A tryptophan in one of the target's loops sits at the heart of this site, surrounded by side chains from the binder's sheet and helix. Nearby, a short aromatic strand of the target pairs with the binder's first strand. The target is a cyanobacterial acyltransferase, or possibly one domain of it, and the binder is a 70-residue miniprotein. All structures and outcomes here are computed predictions, with no experiment behind them.

Target sequence: MFSKRRSNLDCRRVRRRTLLNLAENVYCGRNVYIGAYQPISIGQNSLIGAYSYLISGNHPFSDIAVPIRLQGYEGSPITIGSDAWLGCQVVVLPGVTIGDGAVIAAGAVVNKNVPAYEVWGGVPAKKSAIEEKFEFEDWFYFNC

Starting binder: SKIYKLEDSDGDKYIVTATQEPIGDLVRVVFTVEDEDGNTKDFTKTIKAKNKEVSDAILVDMAITAAEAQ

Predicted starting complex, target first:
């Protein structure tokens, strides 16, 4: 459980922290996991919503004659630009670049590069083209 | 501006005001999150929006994320 007064820049669920580059004023929500098996960079003022999962690689299982710890780490770097906004429960897969100012809707799985300032969502994430109007006259209940 | 009344699963309540300002093909949105104690925090985001207006679906998604980040 995270203290509400603590900075979210001090995310406790980071693997291979030396491969993680966080610029200034990056917000990581509670229970964000960052598996930096290849370099992961996050530009300034970006917001990563709670329970999001960034993973730039993993151990291979392709050669059963070689112990897993000896097969190294496979993957590709993740680059998240400045002023990016990732909603809650977003998954970012290896090799993805999320451009400056991009918005990723909650629950999306991002397996392709997202251009700057675009809004993407879904599984797999795609450019959002849907326009909807809602009337919010009462309380909206949410679970991140 | 639009106002979202949000309640999380712990019963904590937030009032989020989303104010939009078109800037060319972009829209600057300021989310002002107010908790039950009257504390406020602003989150600003500039995004690309069709017809210079961010859809309600995207705004509520972002408001929820802002409320959780406060």
């Amino acid at each position: 459980m995270f203290s509400k007064r603590r900075s979210n820049l001090d995310c406790r669920r980071v693997r291979r922290r030396t491969l993680l580059n966080l610029a200034e004023n990056v917000y990581c929500g509670r229970n964000v996991y960052i598996g930096a098996y290849q370099p992961i960079s996050i530009g300034q003022n970006s917001l990563i919503g709670a329970y999001s999962y960034l993973i730039s690689g993993n151990h291979p299982f392709s050669d059963i004659a070689v112990p897993i710890r000896l097969q190294g780490y496979e993957g590709s770097p993740i680059t998240i630009g400045s002023d990016a906004w990732l909603g809650c429960q977003v998954v970012v897969l290896p090799g993805v670049t999320i451009g400056d100012g991009a918005v990723i809707a909650a629950g999306a799985v991002v397996n392709k590069n997202v251009p700057a300032y675009e809004v993407w969502g879904g599984v797999p994430a795609k450019k959002s083209a849907i326009e909807e109007k809602f009337e919010f006259e009462d309380w909206f209940y949410f679970n991140c | 501006s639009k106002i979202y009344k949000l309640e999380d699963s712990d019963g904590d309540k937030y009032i989020v005001t989303a104010t939009q300002e078109p800037i060319g093909d972009l829209v600057r949105v300021v989310f002002t999150v107010e908790d039950e104690d009257g504390n406020t925090k602003d989150f600003t985001k500039t995004i690309k929006a069709k017809n210079k207006e961010v859809s309600d679906a995207i705004l509520v998604d972002m408001a929820i994320t802002a409320a959780e980040a406060q």

Each variant is compared with the parent, the best design up to that point. Substitutions are always in the binder.

## Leu6Val/Ala69Leu

Leu6, on the first strand, rests against the target's Phe140 and Phe142, while Ala69, at the helix's end, grazes the target's Asn8 and Leu47. The variant ranks lower, with no reliable placement on the target. Valine may be too short to reach the rings, though either substitution could be responsible.

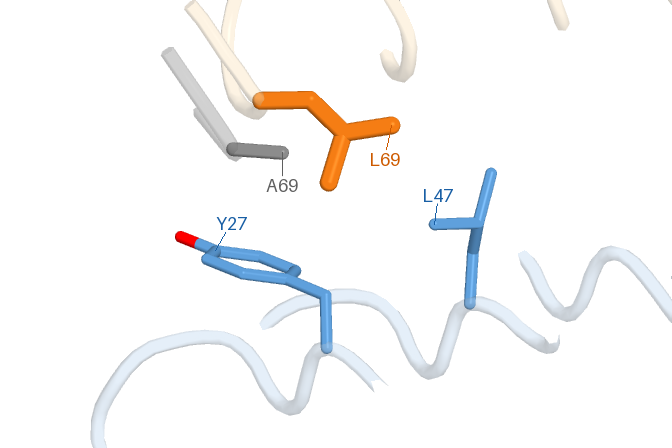
Ala69Leu near the target's Tyr27 and Leu47, with the old side chain gray, the new one orange and target residues blue. These views use one predicted model apiece and draw its polar contacts as dashes; some don't hold up in repeat predictions, and the text doesn't count them.

## Lys41Tyr/Ser55Tyr

Lys41, on the fourth strand, makes no lasting target contact, and loop residue Ser55 touches the target's Glu131. This pair ranks far lower. Its binding mode is uncertain, but a ring may crowd the space serine occupies.

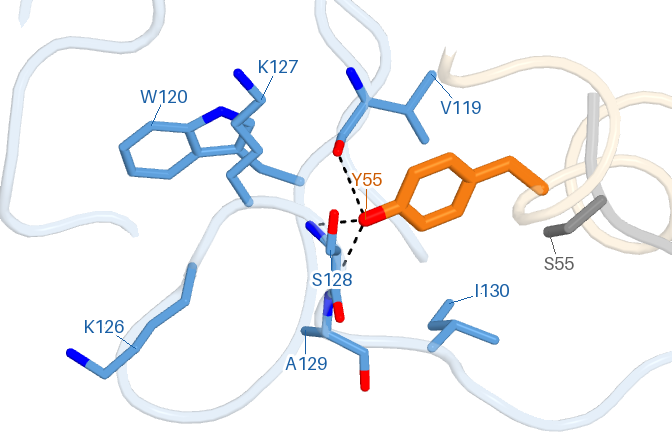
Ser55Tyr beside the target's Val119, Trp120 and Lys126 through Ile130.

## Lys45Ser/Met62Phe

Lys45, on the fourth strand, forms a salt bridge with the target's Asp83 and hydrogen bonds to the backbone of Asp83 and Gly101. Both it and helix residue Met62 lie against the target's Trp85 and Val103. The result ranks far lower and has no dependable pose. Serine lacks lysine's reach, and rigid phenylalanine may not fit where methionine bends.

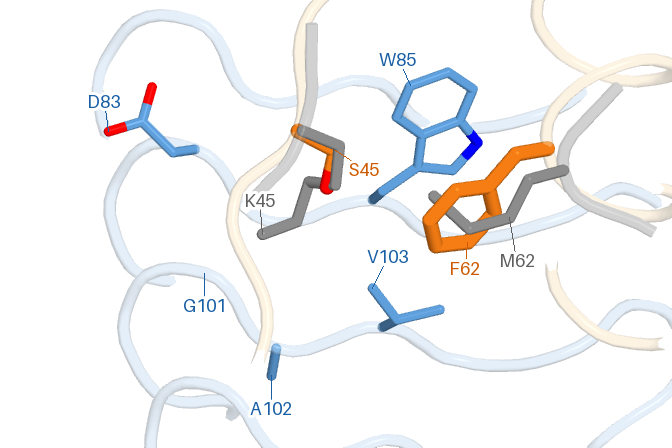
Lys45Ser/Met62Phe with the target's Asp83, Trp85, Gly101 and Val103.

## Asp56Asn/Ala69Gly

Asp56, early in the helix, touches the target's Lys133 and Phe134 and hydrogen bonds to the latter's backbone; Ala69 is peripheral. The variant ranks far lower, and its position is unresolved. Losing a negative charge beside lysine could hurt, as could glycine loosening the helix.

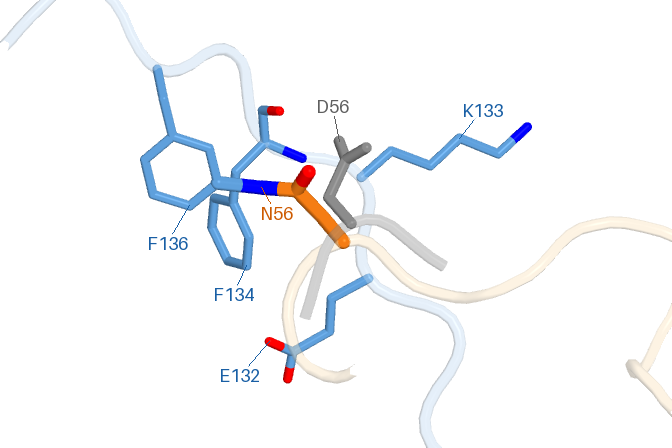
Asp56Asn near the target's Glu132, Lys133, Phe134 and Phe136.

## Leu6Val/Ile47Val

Leu6 meets the target's two strand phenylalanines, and Ile47, on the fourth strand, covers the target's Val103 and Val119. Shortening both ranks lower. No clear complex emerges, perhaps because two hydrophobic patches are left underfilled.

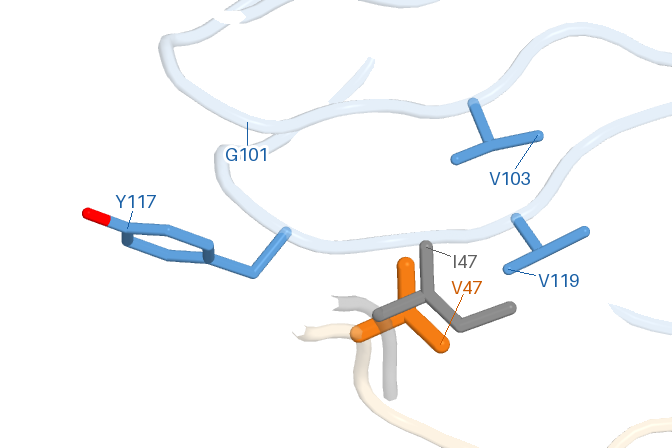
Ile47Val with the target's Gly101, Val103, Tyr117 and Val119.

## Asp12Lys/Lys45Tyr

Asp12, on the second strand, only brushes the target's Lys4, while Lys45 bonds to the target's Asp83 and Gly101. This variant ranks lower, without a trustworthy pose. Possible causes are a new positive charge near Lys4 and a bulky ring replacing the slender lysine.

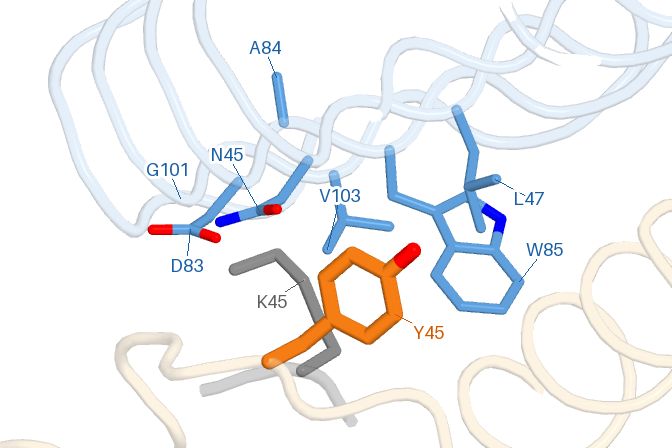
Lys45Tyr among the target's Leu47, Asp83, Trp85, Gly101 and Val103.

## Lys13Tyr/Glu68Tyr

Lys13, on the second strand, leans on the target's Trp139. Glu68, late in the helix, forms a salt bridge with the target's Arg30 and touches its Ala50 and Cys144. The double tyrosine ranks lower. Its placement is uncertain, so poor accommodation of either ring is only a guess.

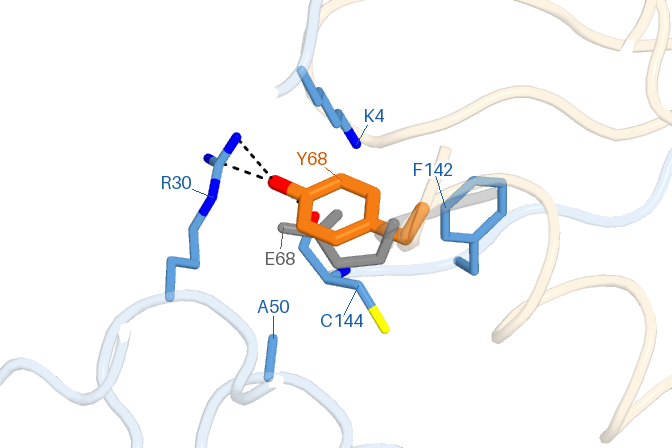
Glu68Tyr near the target's Arg30, Ala50, Phe142 and Cys144.

## Ser55His/Met62Leu

Ser55 adjoins the target's Glu131, and Met62 lies across its Trp85 and Val103. The pair ranks far lower, with no settled binding mode. Both tested replacements at each position are ringed or branched, hinting at tight space, but none is isolated.

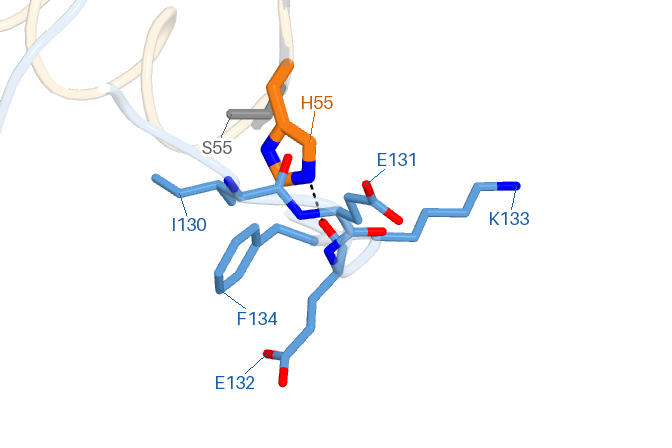
Ser55His beside the target's Ile130 through Phe134.

## Thr44Val/Glu68Leu

Thr44, on the fourth strand, skims the target's Asp83, while Glu68 pairs with its Arg30. The variant ranks about level with the parent, which stays. Val44 grazes the target's Trp85, and Leu68 nestles against its Cys88, Phe142 and Cys144. Hydrophobic contact may offset the lost salt bridge.

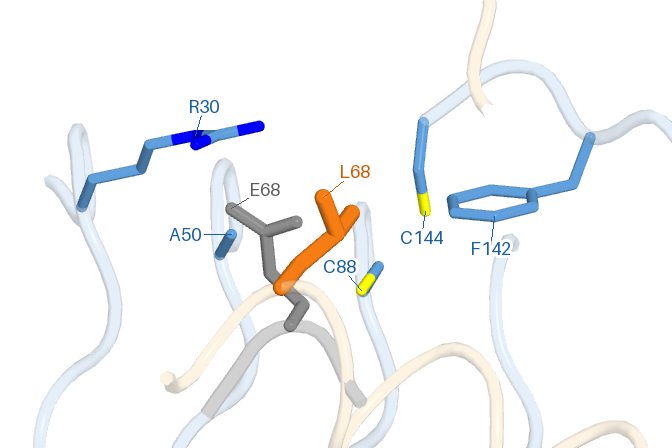
Glu68Leu with the target's Arg30, Cys88, Phe142 and Cys144.

## Phe31Tyr/Ala66Glu

Phe31, on the third strand, and Ala66, in the helix, both touch the target's Trp85. This combination ranks far lower and cannot be placed reliably. Burying a hydroxyl or a charge against the tryptophan is plausibly costly.

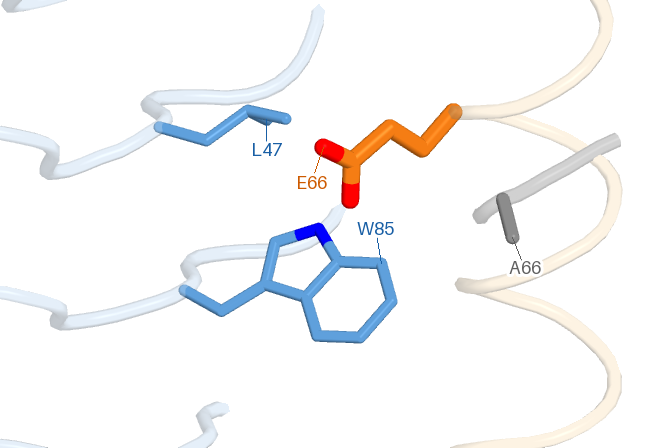
Ala66Glu near the target's Leu47 and Trp85.

## Thr46Lys/Glu68Asp

Thr46, on the fourth strand, has glancing contact with the target's Gly101 and Tyr117, and Glu68 bridges to its Arg30. The variant ranks far higher and becomes the parent.

Lys46 stays just as peripheral, while Asp68 forms salt bridges with the target's Arg6 and Arg30 and still touches Cys144. The shorter acid may sit better between the arginines, though Lys46 could also contribute. Elsewhere, the binder's Ala57 gains contact with the target's Phe134 as Asp56 loses its hydrogen bond there.

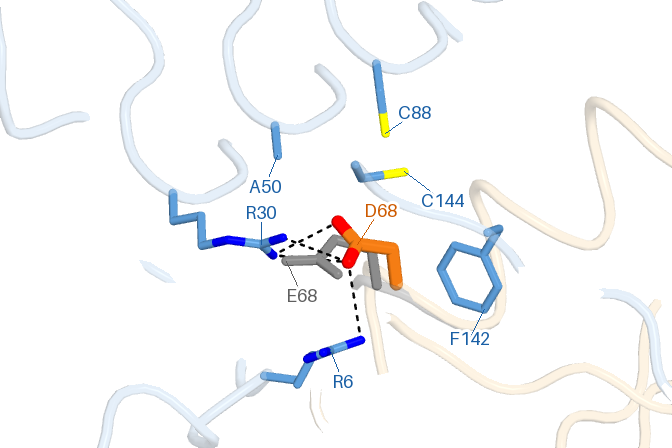
Glu68Asp with the target's Arg6, Arg30 and Cys144.

## Tyr4Phe/Lys41Asn

Tyr4, on the first strand, rests on the target's Phe136; Lys41 has no stable partner. The pair ranks lower. Phe4 keeps that contact and Asn41 finds none, so the local contacts offer little explanation.

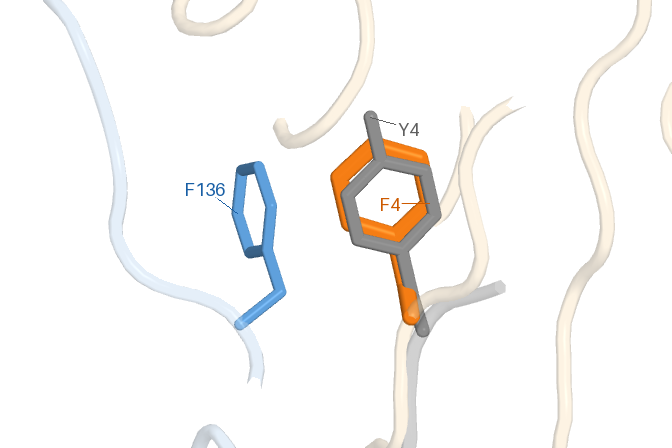
Tyr4Phe beside the target's Phe136.

## Lys5Thr/Asp68Ser

Lys5, on the first strand, touches the target's Asp138 and Trp139 and pairs with its Phe140 backbone, while Asp68 engages the target's arginines. This variant ranks lower. Thr5 preserves the pairing but loses Asp138, and Ser68 makes only faint contacts. Giving up salt bridges without hydrophobic packing in return is a likely cost.

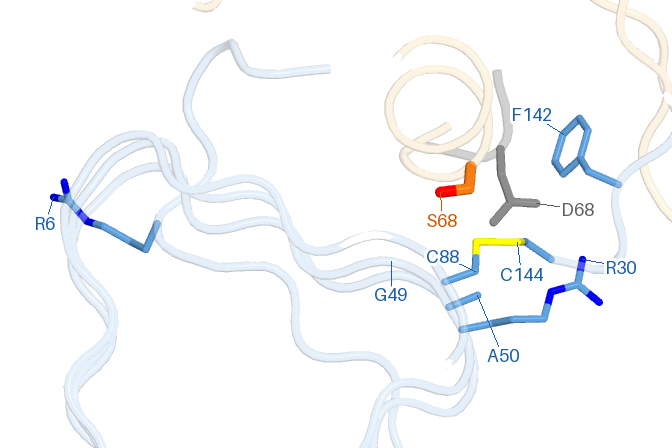
Asp68Ser near the target's Arg6, Arg30, Cys88 and Cys144.

## Thr65Asn/Ala66Ile

Both helix residues touch the target's Trp85, and Thr65 also meets its Gly87. The result ranks lower. Ile66 keeps the tryptophan contact, but Asn65 merely skims the surface. The more polar asparagine may fit less snugly, or isoleucine's branching may suit the helix poorly.

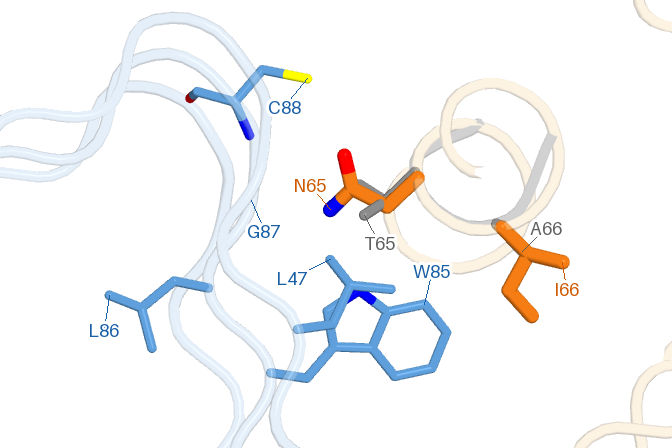
Thr65Asn/Ala66Ile with the target's Leu47, Trp85 and Gly87.

## Lys45Ser/Ala66Leu

In this parent, Lys45 hydrogen bonds to the backbone of the target's Asp83 and Gly101, and both it and Ala66 touch the target's Trp85. The ranking is essentially unchanged, and the parent is retained. Ser45 and Leu66 both contact the tryptophan, but the hydrogen bonds disappear. Lysine thus looks dispensable here, perhaps because leucine compensates, which casts more suspicion on Met62Phe in the earlier pairing.

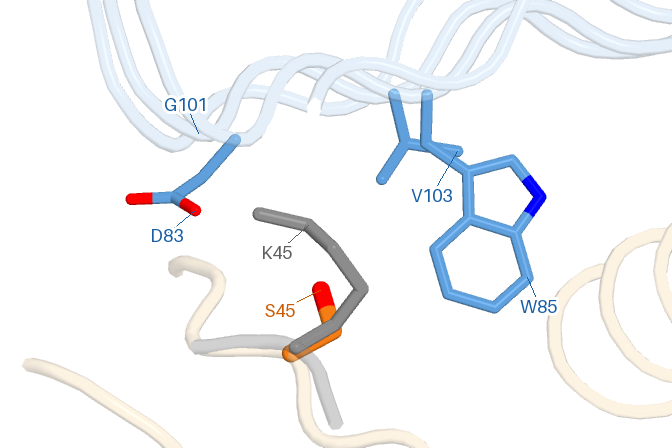
Lys45Ser near the target's Asp83, Trp85, Gly101 and Val103.

## Ser9Thr/Ile64Val

Loop residue Ser9 hydrogen bonds to the target's Asn143 and the backbone of its Phe142. Ile64, in the helix, touches the target's Phe140 and Phe142. The variant ranks higher and takes over as parent. Thr9 rests against Asn143 without those hydrogen bonds, and Val64 keeps only Phe142. These losses do not explain the gain, though valine might relieve crowding.

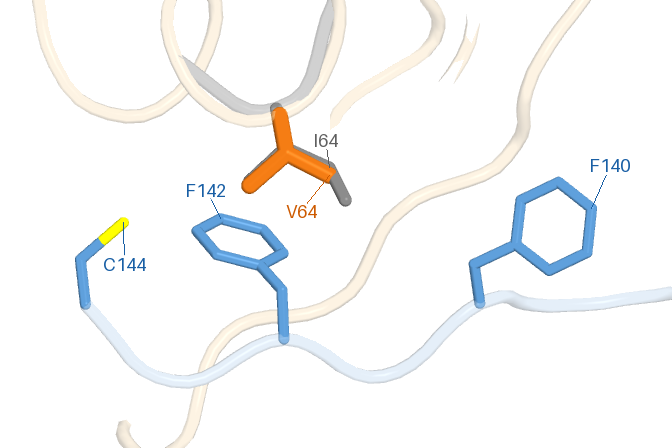
Ile64Val with the target's Phe140, Phe142 and Cys144.

## Leu6Val/Glu7Leu

Leu6 contacts the target's Phe140 and Phe142, while Glu7 pairs with both backbones and touches the target's Tyr141. This pair ranks far lower. Val6 scarcely reaches Phe140, and Leu7 keeps Tyr141 but loses the bond to Phe142, suggesting a fraying strand pairing. All three variants containing Leu6Val rank below their parents, though each has a second substitution.

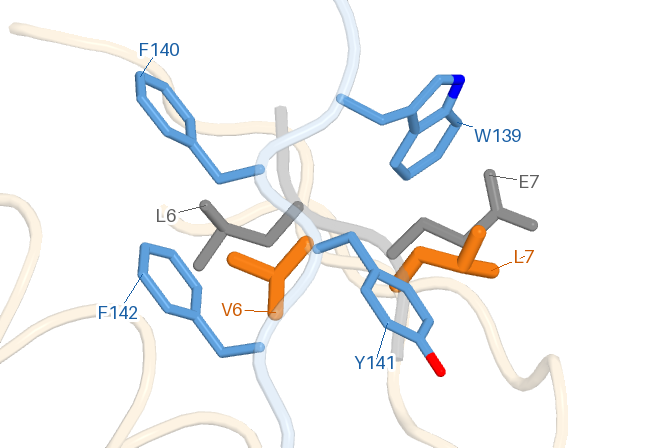
Leu6Val/Glu7Leu along the target's Trp139, Phe140, Tyr141 and Phe142.

## Lys41Asn/Ile47Val

Lys41 lacks a steady contact, and Ile47 covers the target's Val103 and Val119. The variant ranks lower. Asn41 brushes the target's Arg5 and Val47 keeps both valine contacts, leaving the cause unclear. Each substitution has also appeared in another lower-ranking pair.

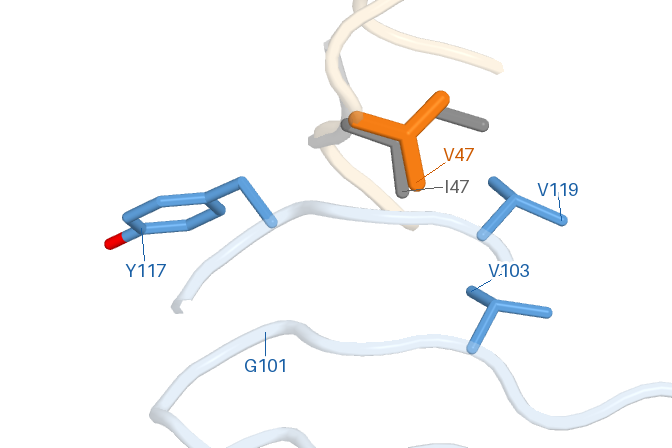
Ile47Val beside the target's Val103, Tyr117 and Val119.

## What this target wants

The best design carries Ser9Thr/Thr46Lys/Ile64Val/Glu68Asp. It ranks far higher than the start, and its interface is predicted with confidence.

Final binder: SKIYKLEDTDGDKYIVTATQEPIGDLVRVVFTVEDEDGNTKDFTKKIKAKNKEVSDAILVDMAVTAADAQ

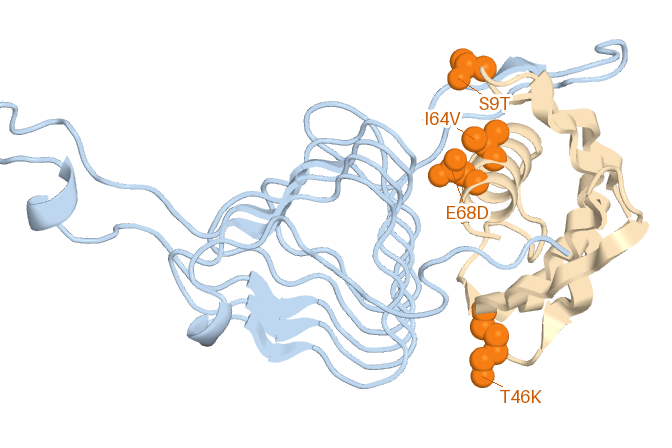
The final complex, with the target pale blue, the binder pale orange and side chains that differ from the start as orange spheres.

The predictions favor an intact backbone pairing between binder residues 5 and 7 and the target's Phe140 and Phe142. Leucine at binder position 6 reaches both rings, while valine suffices at 64.

Around the target's Trp85, they favor the binder's flexible Met62, compact Thr65 and an uncharged residue at 66. Lys45 adds hydrogen bonds, though serine is tolerated alongside Leu66. The binder's Ile47 covers the target's Val103 and Val119.

At binder position 68, the preferred side chain is a short acid facing the target's Arg30. That salt bridge persists in the final model, whereas the one to Arg6 does not.

The predictions argue against shortening the binder's Leu6 or Ile47, replacing Met62, putting rings at 55, and adding polar groups against the target's Trp85. Because every substitution was tested with a partner, these preferences remain inferences.